The surface this nanobody covered on Buchnera aphidicola 50S ribosomal protein L25 comprised a helical patch, a neighbouring β-strand and the loop running out of that strand.

Target sequence: MLKIDVLEKNRSGTNFSRNLRIKSKLPAIIYGNKQKNISIILDHDFIFNIHLQDQFYKNNLILMLNTMKYFVKVQSIHYHVFKPKLLHVDFILVDK

Starting nanobody: QVQLQESGGGLVQAGGSLRLSCKASGITVSAHLMTWYRQAPGKERELVALITVGGKTKTVDSVKGRFTISRDNVQNTVYLEMNNLKPEDTAVYYCNAMPPRGIDRYWGQGTQVTVSS

A model of the two together, with the target as the first chain:
């Protein structure tokens, strides 16, 4: 099962607790949380590379946010129509 | 029904050239992210080249300068021009279409390319 490190969307520029380097930000949302959807930031270039694989869509994924694990499936992707670049990703929580 | 049909594969000597075609029906190639993949025996399917709705292209480093993706919107066809072919380019080549929004993905059946040394 593919594990992807993510950041929670916030106003601080760096989340040192995650020790991540993100050169290009890709906004995403995790749906299906009982209280609120979870807004996150992905590494665009990493996701662009892996999202071309069928397993990204067919398999469940693990999103790693700090010490939290979210088991998700890709629900939708939105591309830029002119550039080879992603605009956002929607995930839906699934059972483990 | 959406169909993608690849053609133009075959046996070619190293240093040779081939042009692959992917003819689409049921979709318009200019309205989709169009991608060529390849799969060698015993290996995972890998990206080769893509062309966006707006016509921007990207190729992977291993084929950069040798392969060129293009499309013909009138014939609803995507091409892969392959030059200076090497034995490591031997694979089944697949055409893929994906709309700019959503998760729908359409695959062709593939065309075999074999490069002899």
């Amino acid at each position: 099962m593919l594990k992807i490190d993510v950041l929670e969307k916030n106003r601080s520029g760096t989340n040192f607790s995650r020790n991540l380097r993100i050169k290009s930000k890709l906004p995403a949302i995790i749906y299906g949380n009982k209280q609120k959807n979870i807004s996150i930031i992905l590494d665009h270039d990493f996701i662009f590379n892996i999202h071309l694989q069928d397993q990204f869509y067919k398999n469940n994924l693990i999103l790693m946010l700090n010490t939290m694990k979210y088991f998700v499936k890709v629900q939708s992707i939105h591309y830029h129509v002119f550039k080879p670049k992603l605009l956002h990703v929607d995930f839906i929580l699934v059972d483990k | 029904q959406v169909q993608l049909q690849e053609s133009g594969g075959g046996l070619v000597q190293a240093g040779g050239s081939l042009r692959l075609s992917c003819k689409a029906s049921g979709i318009t190639v200019s309205a989709h992210l169009m991608t060529w993949y390849r799969q060698a025996p015993g290996k995972e399917r890998e990206l080769v080249a893509l062309i966006t709705v707006g016509g921007k292209t990207k190729t992977v480093d291993s084929v950069k300068g040798r392969f060129t993706i293009s499309r013909d919107n009138v014939q609803n066809t995507v091409y892969l021009e392959m030059n200076n072919l090497k034995p490591e380019d031997t694979a089944v080549y697949y055409c893929n279409a994906m709309p700019p929004r959503g998760i729908d993905r359409y695959w062709g059946q593939g065309t075999q390319v074999t490069v002899s040394s």

All structures and outcomes here were computed predictions, and none was measured at the bench. Residues are numbered sequentially along each chain, without an antibody scheme.

At the start, the binder's CDR3 lay along the strand, with P100 and G102 making main-chain hydrogen bonds to target Y79 and I77. CDR2 met the target loop from V81 to P84, while binder R105 and several framework residues faced target L52 and D54 in the helical patch. Each candidate was built on the best design so far, its parent.

The first candidate carried G54→Y/I103→L. Binder G54 had bonded backbone to backbone with target V81, and binder I103 had rested on target Y57 and S76. Predicted binding strength was lower than for the parent, which was kept. No reliable binding mode emerged, so neither new side chain could be placed or blamed.

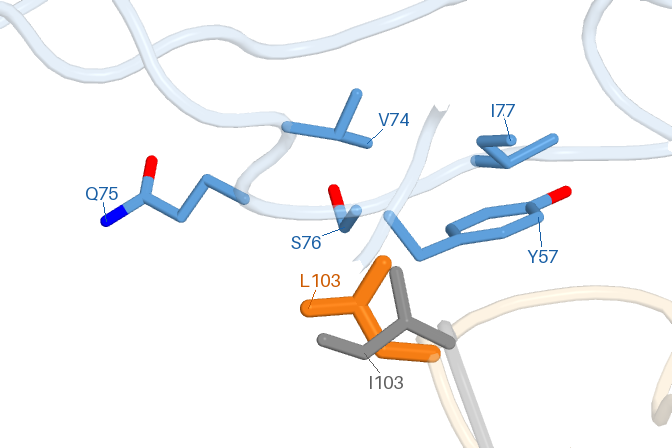
The I103→L change near target Y57 and V74 to I77, with the old side chain gray, the new one orange and target residues blue. Dashes in these pictures mark polar contacts in a single prediction; the text goes by what most predictions agree on, which may be fewer bonds.

G54→F altered only the glycine that had bonded to target V81. After this change, the binder was expected to lose affinity, and the parent stood. The docking was again uncertain, but glycine can adopt backbone angles that other residues resist, so this turn may have needed its flexibility or its small size.

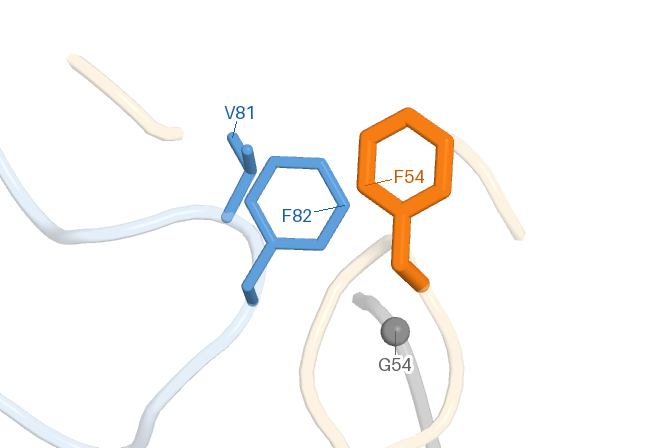
Binder G54→F beside target V81 and F82.

M98→F/I103→T replaced a methionine lying against target Y57 and Y79, along with the isoleucine on target Y57 and S76. The pair was a predicted loss for binding and was dropped. There was no dependable complex to inspect, although a rigid ring in place of methionine, or a shorter, polar stand-in for isoleucine, could each have spoiled the fit.

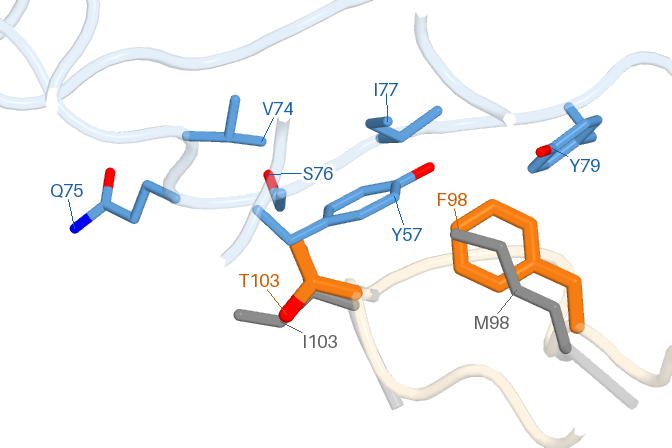
Binder M98→F/I103→T with target Y57, V74 to I77 and Y79.

K58→L changed a CDR2 lysine that only grazed target F48. Modelled binding strength seemed about level with the parent, so the lysine stayed. The leucine settled against target P84, a reasonable nonpolar pairing that brought no evident benefit here.

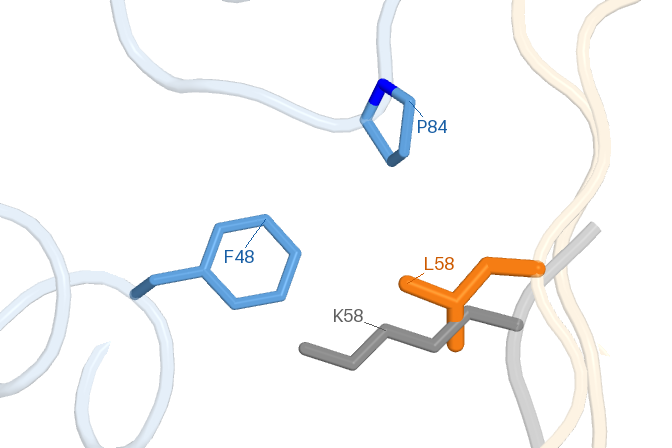
Binder K58→L with target F48 and P84.

In L33→R/T52→Y, the old leucine had touched target Y79, while the threonine had hydrogen-bonded to the backbone of target F82 and leaned on P84. After these changes, the binder was predicted to gain affinity, and it became the parent. Binder R33 hydrogen-bonded to target H51, lay against H51 and Y79, and made a backbone hydrogen bond to Y79. Binder Y52 contacted target Y79 and P84.

The neighbours shifted too. Binder K56 reached target P84, and binder I103 traded target Y57 for V74 and Q75. Binder L50 left target F48, and binder V53 lost its main-chain bond to target V81. The larger side chains probably filled the space between helix and loop better, though the credit could not be divided between them.

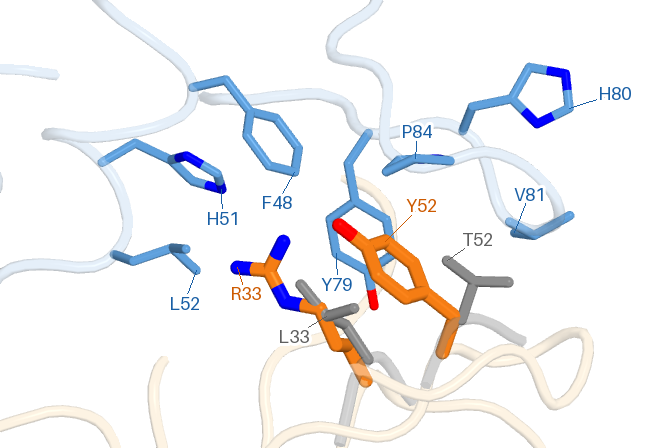
Binder L33→R/T52→Y among target residues including H51, Y79 and P84.

V53→F/G102→E replaced a valine touching target V81 and the glycine paired with the backbone of target I77. Computed binding strength was far lower than for the parent, which was retained. The binder could not be placed with confidence, and added bulk at either site might have kept its backbone from approaching the target.

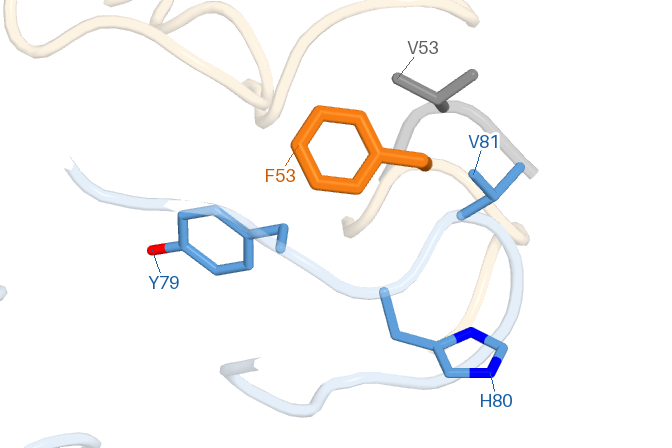
Binder V53→F near target Y79, H80 and V81.

Y52→P/G102→R removed the ring lying on target Y79 and P84, together with the glycine bonded to target I77. Afterwards, the binder showed a large predicted loss in affinity, and neither change was kept. No trustworthy pose was found. Proline could have distorted CDR2, and arginine could have crowded the strand pairing.

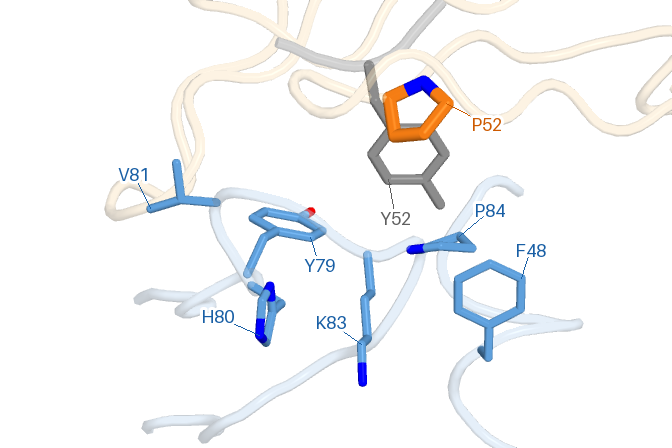
Binder Y52→P with target residues including Y79, V81, K83 and P84.

R33→L/R101→Y exchanged two binder arginines, the first engaging target H51 and Y79, the second lying against and hydrogen-bonding to target H78. This was a large predicted loss for binding and was set aside. Binder L33 held on to target Y79 but not H51, and binder Y101 touched target H78 without the hydrogen bond. Losing the polar links to these histidines was a plausible cause, although packing on target V74 and P84 also thinned elsewhere.

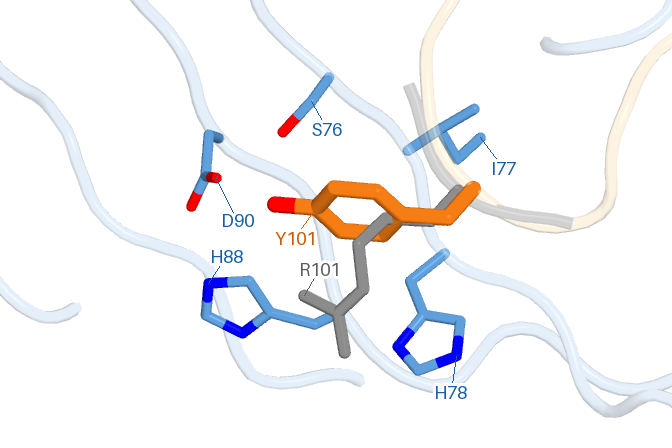
Binder R101→Y near target H78, H88 and D90.

R33→L/I103→G again removed the arginine on target H51 and Y79, this time with the isoleucine spanning target V74, Q75 and S76. Predicted binding strength fell far below that of the parent, which stayed. The complex was too uncertain to read, but leucine cannot make arginine's side-chain hydrogen bonds and glycine has no side chain to pack, so both may have contributed.

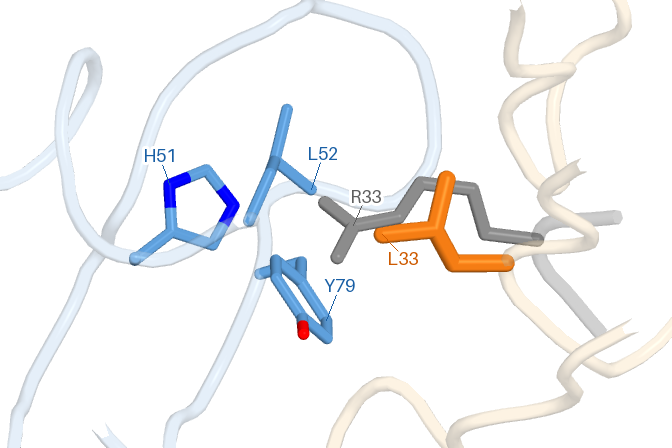
Binder R33→L beside target H51, L52 and Y79.

I103→T changed only that isoleucine over target V74 to S76. With threonine there, the binder was expected to lose affinity, and isoleucine was retained. Threonine still met target Q75 and S76 but no longer V74, and the binder also lost packing on target H51 and P84. I took this to mean that a larger nonpolar group here helped seat the wider interface.

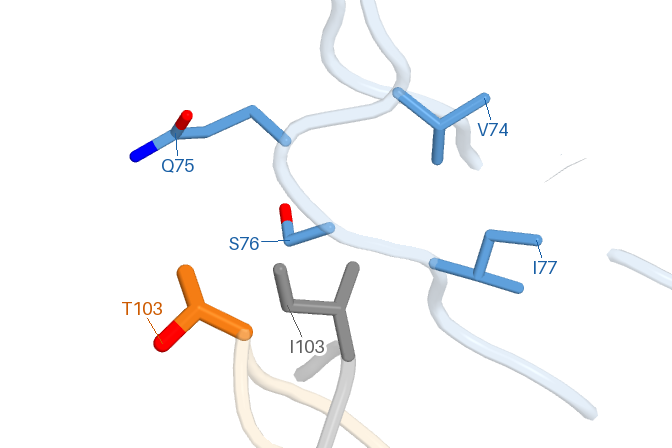
Binder I103→T against target V74, Q75, S76 and I77.

R101→K altered the arginine that lay against target H78 and hydrogen-bonded to it. The change was roughly binding-neutral in the prediction, and the parent was unchanged. Lysine kept the packing without the hydrogen bond, suggesting that the bond was dispensable when a long, positively charged side chain remained.

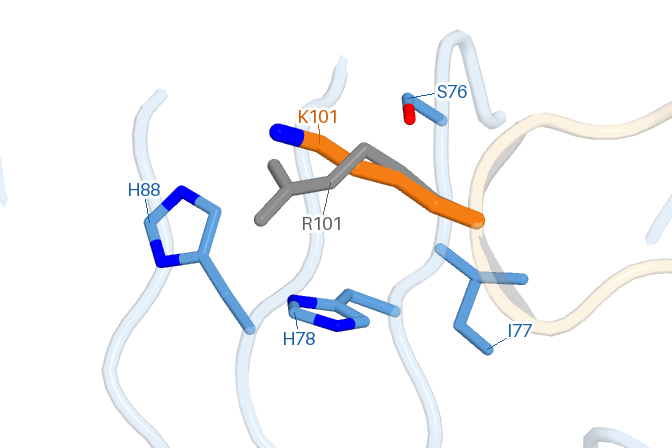
Binder R101→K near target S76, I77, H78 and H88.

L50→M replaced a CDR2 leucine that rested on target L52. Modelled binding strength was higher than for the parent, and this candidate took its place. Methionine kept target L52 and also reached F48, probably because its longer, unbranched chain could follow the nonpolar face of the helix. Elsewhere, binder Y52, I103 and W107 picked up packing on target K83, Y57 and D54, respectively.

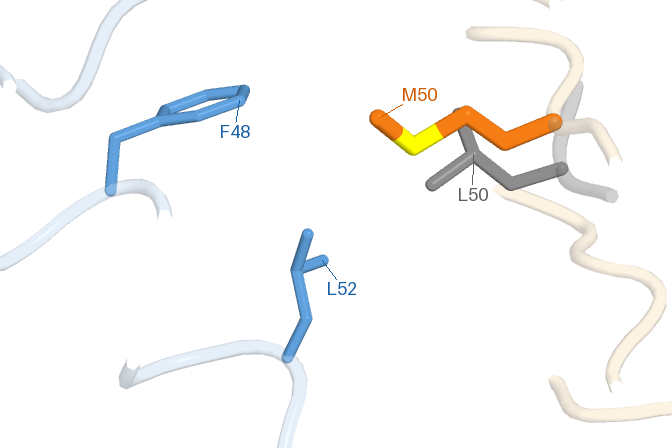
Binder L50→M beside target F48 and L52.

P100→I changed the proline that paired with the backbone of target Y79 and nestled against Y79 and V81. After this change, the binder was predicted to suffer a large loss in affinity, so proline stayed. Isoleucine preserved those interactions, and the interface even gained polar ones, so the contacts did not explain the result. Proline's ring may have been holding CDR3 in shape.

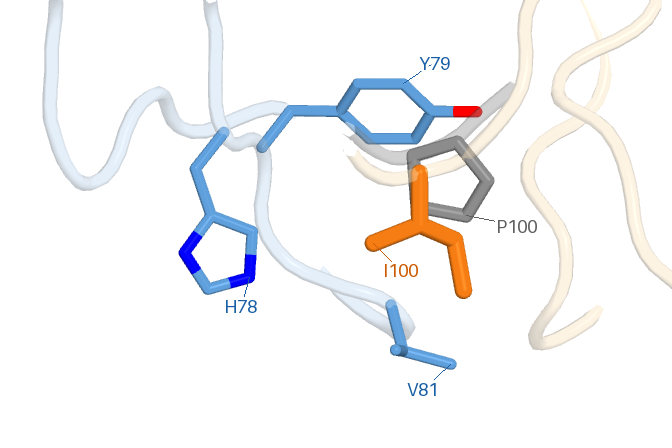
Binder P100→I with target H78, Y79 and V81.

In I103→L/R105→E, the isoleucine had covered target Y57, V74 and S76. The arginine had formed a salt bridge with target D54, bonded to the backbone of target L52 and leaned on target Y57. The pair was a large computed loss for binding and was discarded. No credible pose remained. Glutamate facing an aspartate would be repulsive, though the leucine could also have played a part.

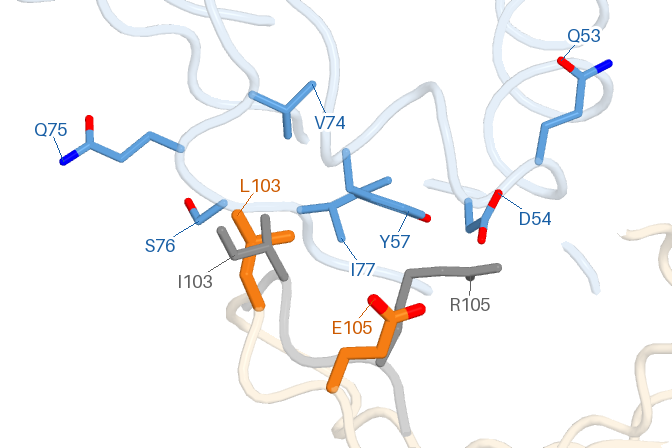
Binder I103→L/R105→E with target residues including D54, Y57, V74 and S76.

P100→L again replaced the proline on target Y79 and V81. Predicted binding strength was far lower than for the parent, which was kept. Leucine reproduced both the main-chain bond and the packing, so the contacts again offered no explanation, and lost loop rigidity remained a reasonable guess.

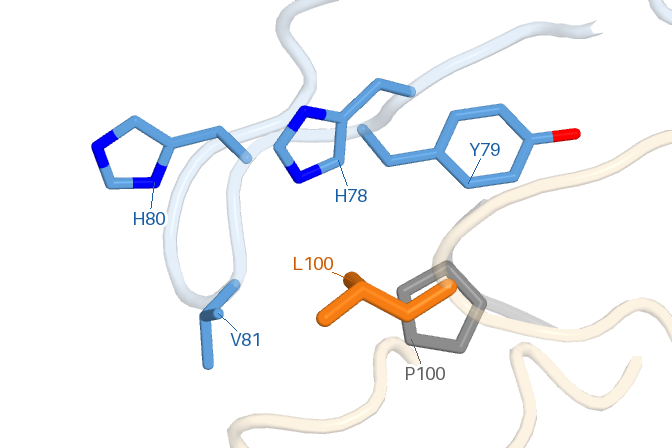
Binder P100→L alongside target H78 to V81.

K58→L/R101→K changed the lysine that skimmed target F48 and the arginine bonded to target H78. After both changes, the binder showed a predicted gain in affinity and became the parent. Binder L58 lay against target P84, and binder K101 against target H78. Each change had been about neutral alone on an earlier parent, with these same contacts. Small benefits may have added up, or the remodelled CDR2 may have made the leucine more useful.

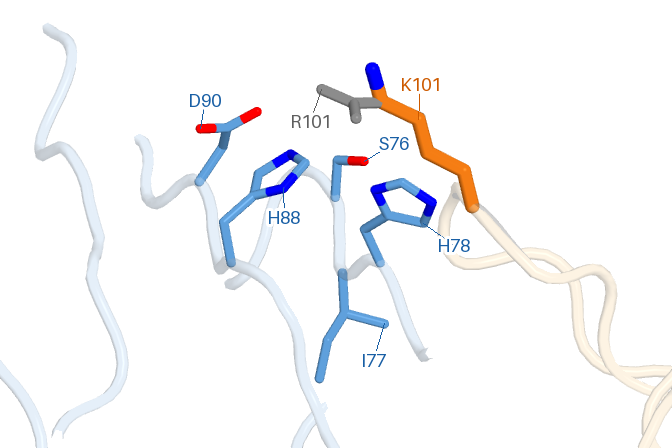
Binder R101→K with target residues including H78, H88 and D90.

K56→R/G102→D replaced a lysine resting on target P84 and the glycine paired with target I77. This was a large predicted loss for binding and was not carried forward. Both new residues maintained those contacts, but binder I103 slipped off target V74, and binder R105 lost its bond to the backbone of target L52. That pattern suggested aspartate had disturbed CDR3, although its effect was not isolated.

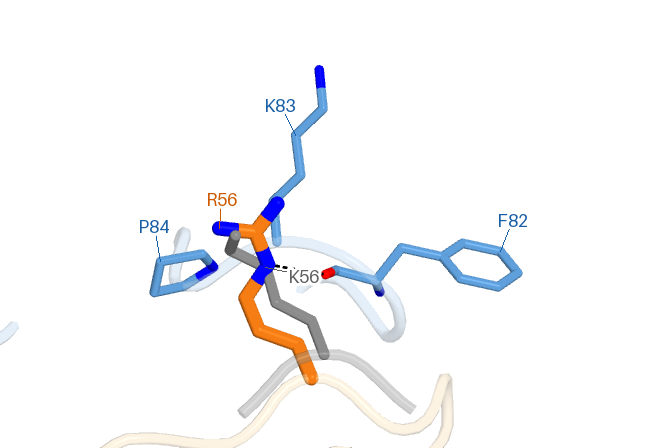
Binder K56→R near target F82, K83 and P84.

P100→A put a small side chain in place of the proline against target Y79 and V81. Computed binding strength was lower than for the parent, and proline was retained. Alanine kept the main-chain pairing and packing with target Y79, and added a backbone hydrogen bond to it, but lost target V81. The penalty was milder than with isoleucine or leucine, consistent with one cost for losing the ring and another for adding bulk.

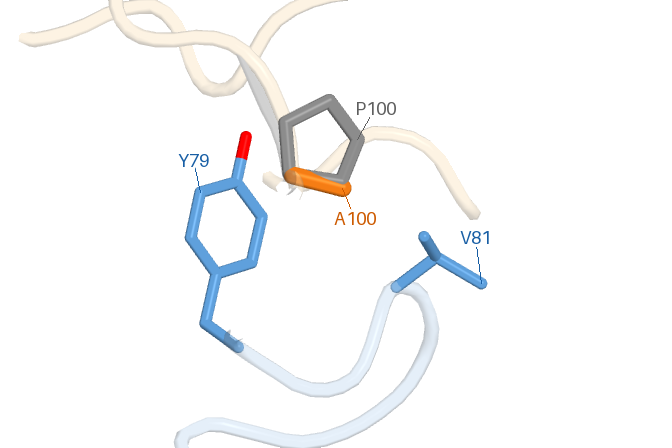
Binder P100→A beside target Y79 and V81.

The best design overall carried L33→R/L50→M/T52→Y/K58→L/R101→K. It had a confidently modelled interface and was predicted to bind far better than the starting nanobody.

Final sequence: QVQLQESGGGLVQAGGSLRLSCKASGITVSAHRMTWYRQAPGKERELVAMIYVGGKTLTVDSVKGRFTISRDNVQNTVYLEMNNLKPEDTAVYYCNAMPPKGIDRYWGQGTQVTVSS

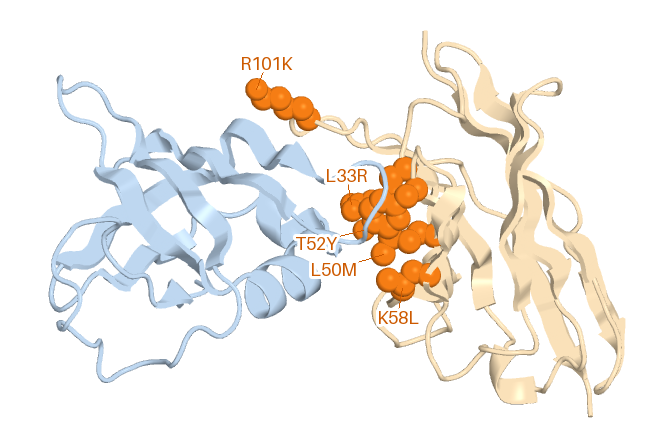
The whole final complex, with the target pale blue, the binder pale orange and side chains that differ from the start as orange spheres.

Along the target strand, the predictions favored a CDR3 that paired its backbone with target I77 and Y79, using proline at binder position 100 and glycine at 102. Around that pairing they favored isoleucine at binder 103 over target Y57 and V74, retained binder M98 against target Y57 and Y79, and accepted either lysine or arginine at binder 101 against target H78.

On the helical patch, the preferred design offered a flexible nonpolar M50 to target L52, a long hydrogen-bond donor, R33, to target H51, and a positive R105 to target D54. At the loop, it set aromatic Y52 and nonpolar L58 against target P84 and kept binder G54 close to target V81.

The clearest things to avoid in the binder, each predicted to weaken binding alone, were replacing P100, shortening I103 to threonine and putting an aromatic ring at G54. Charged residues at binder 102 and an acid at 105 were also disfavored, though only ever in company with another change.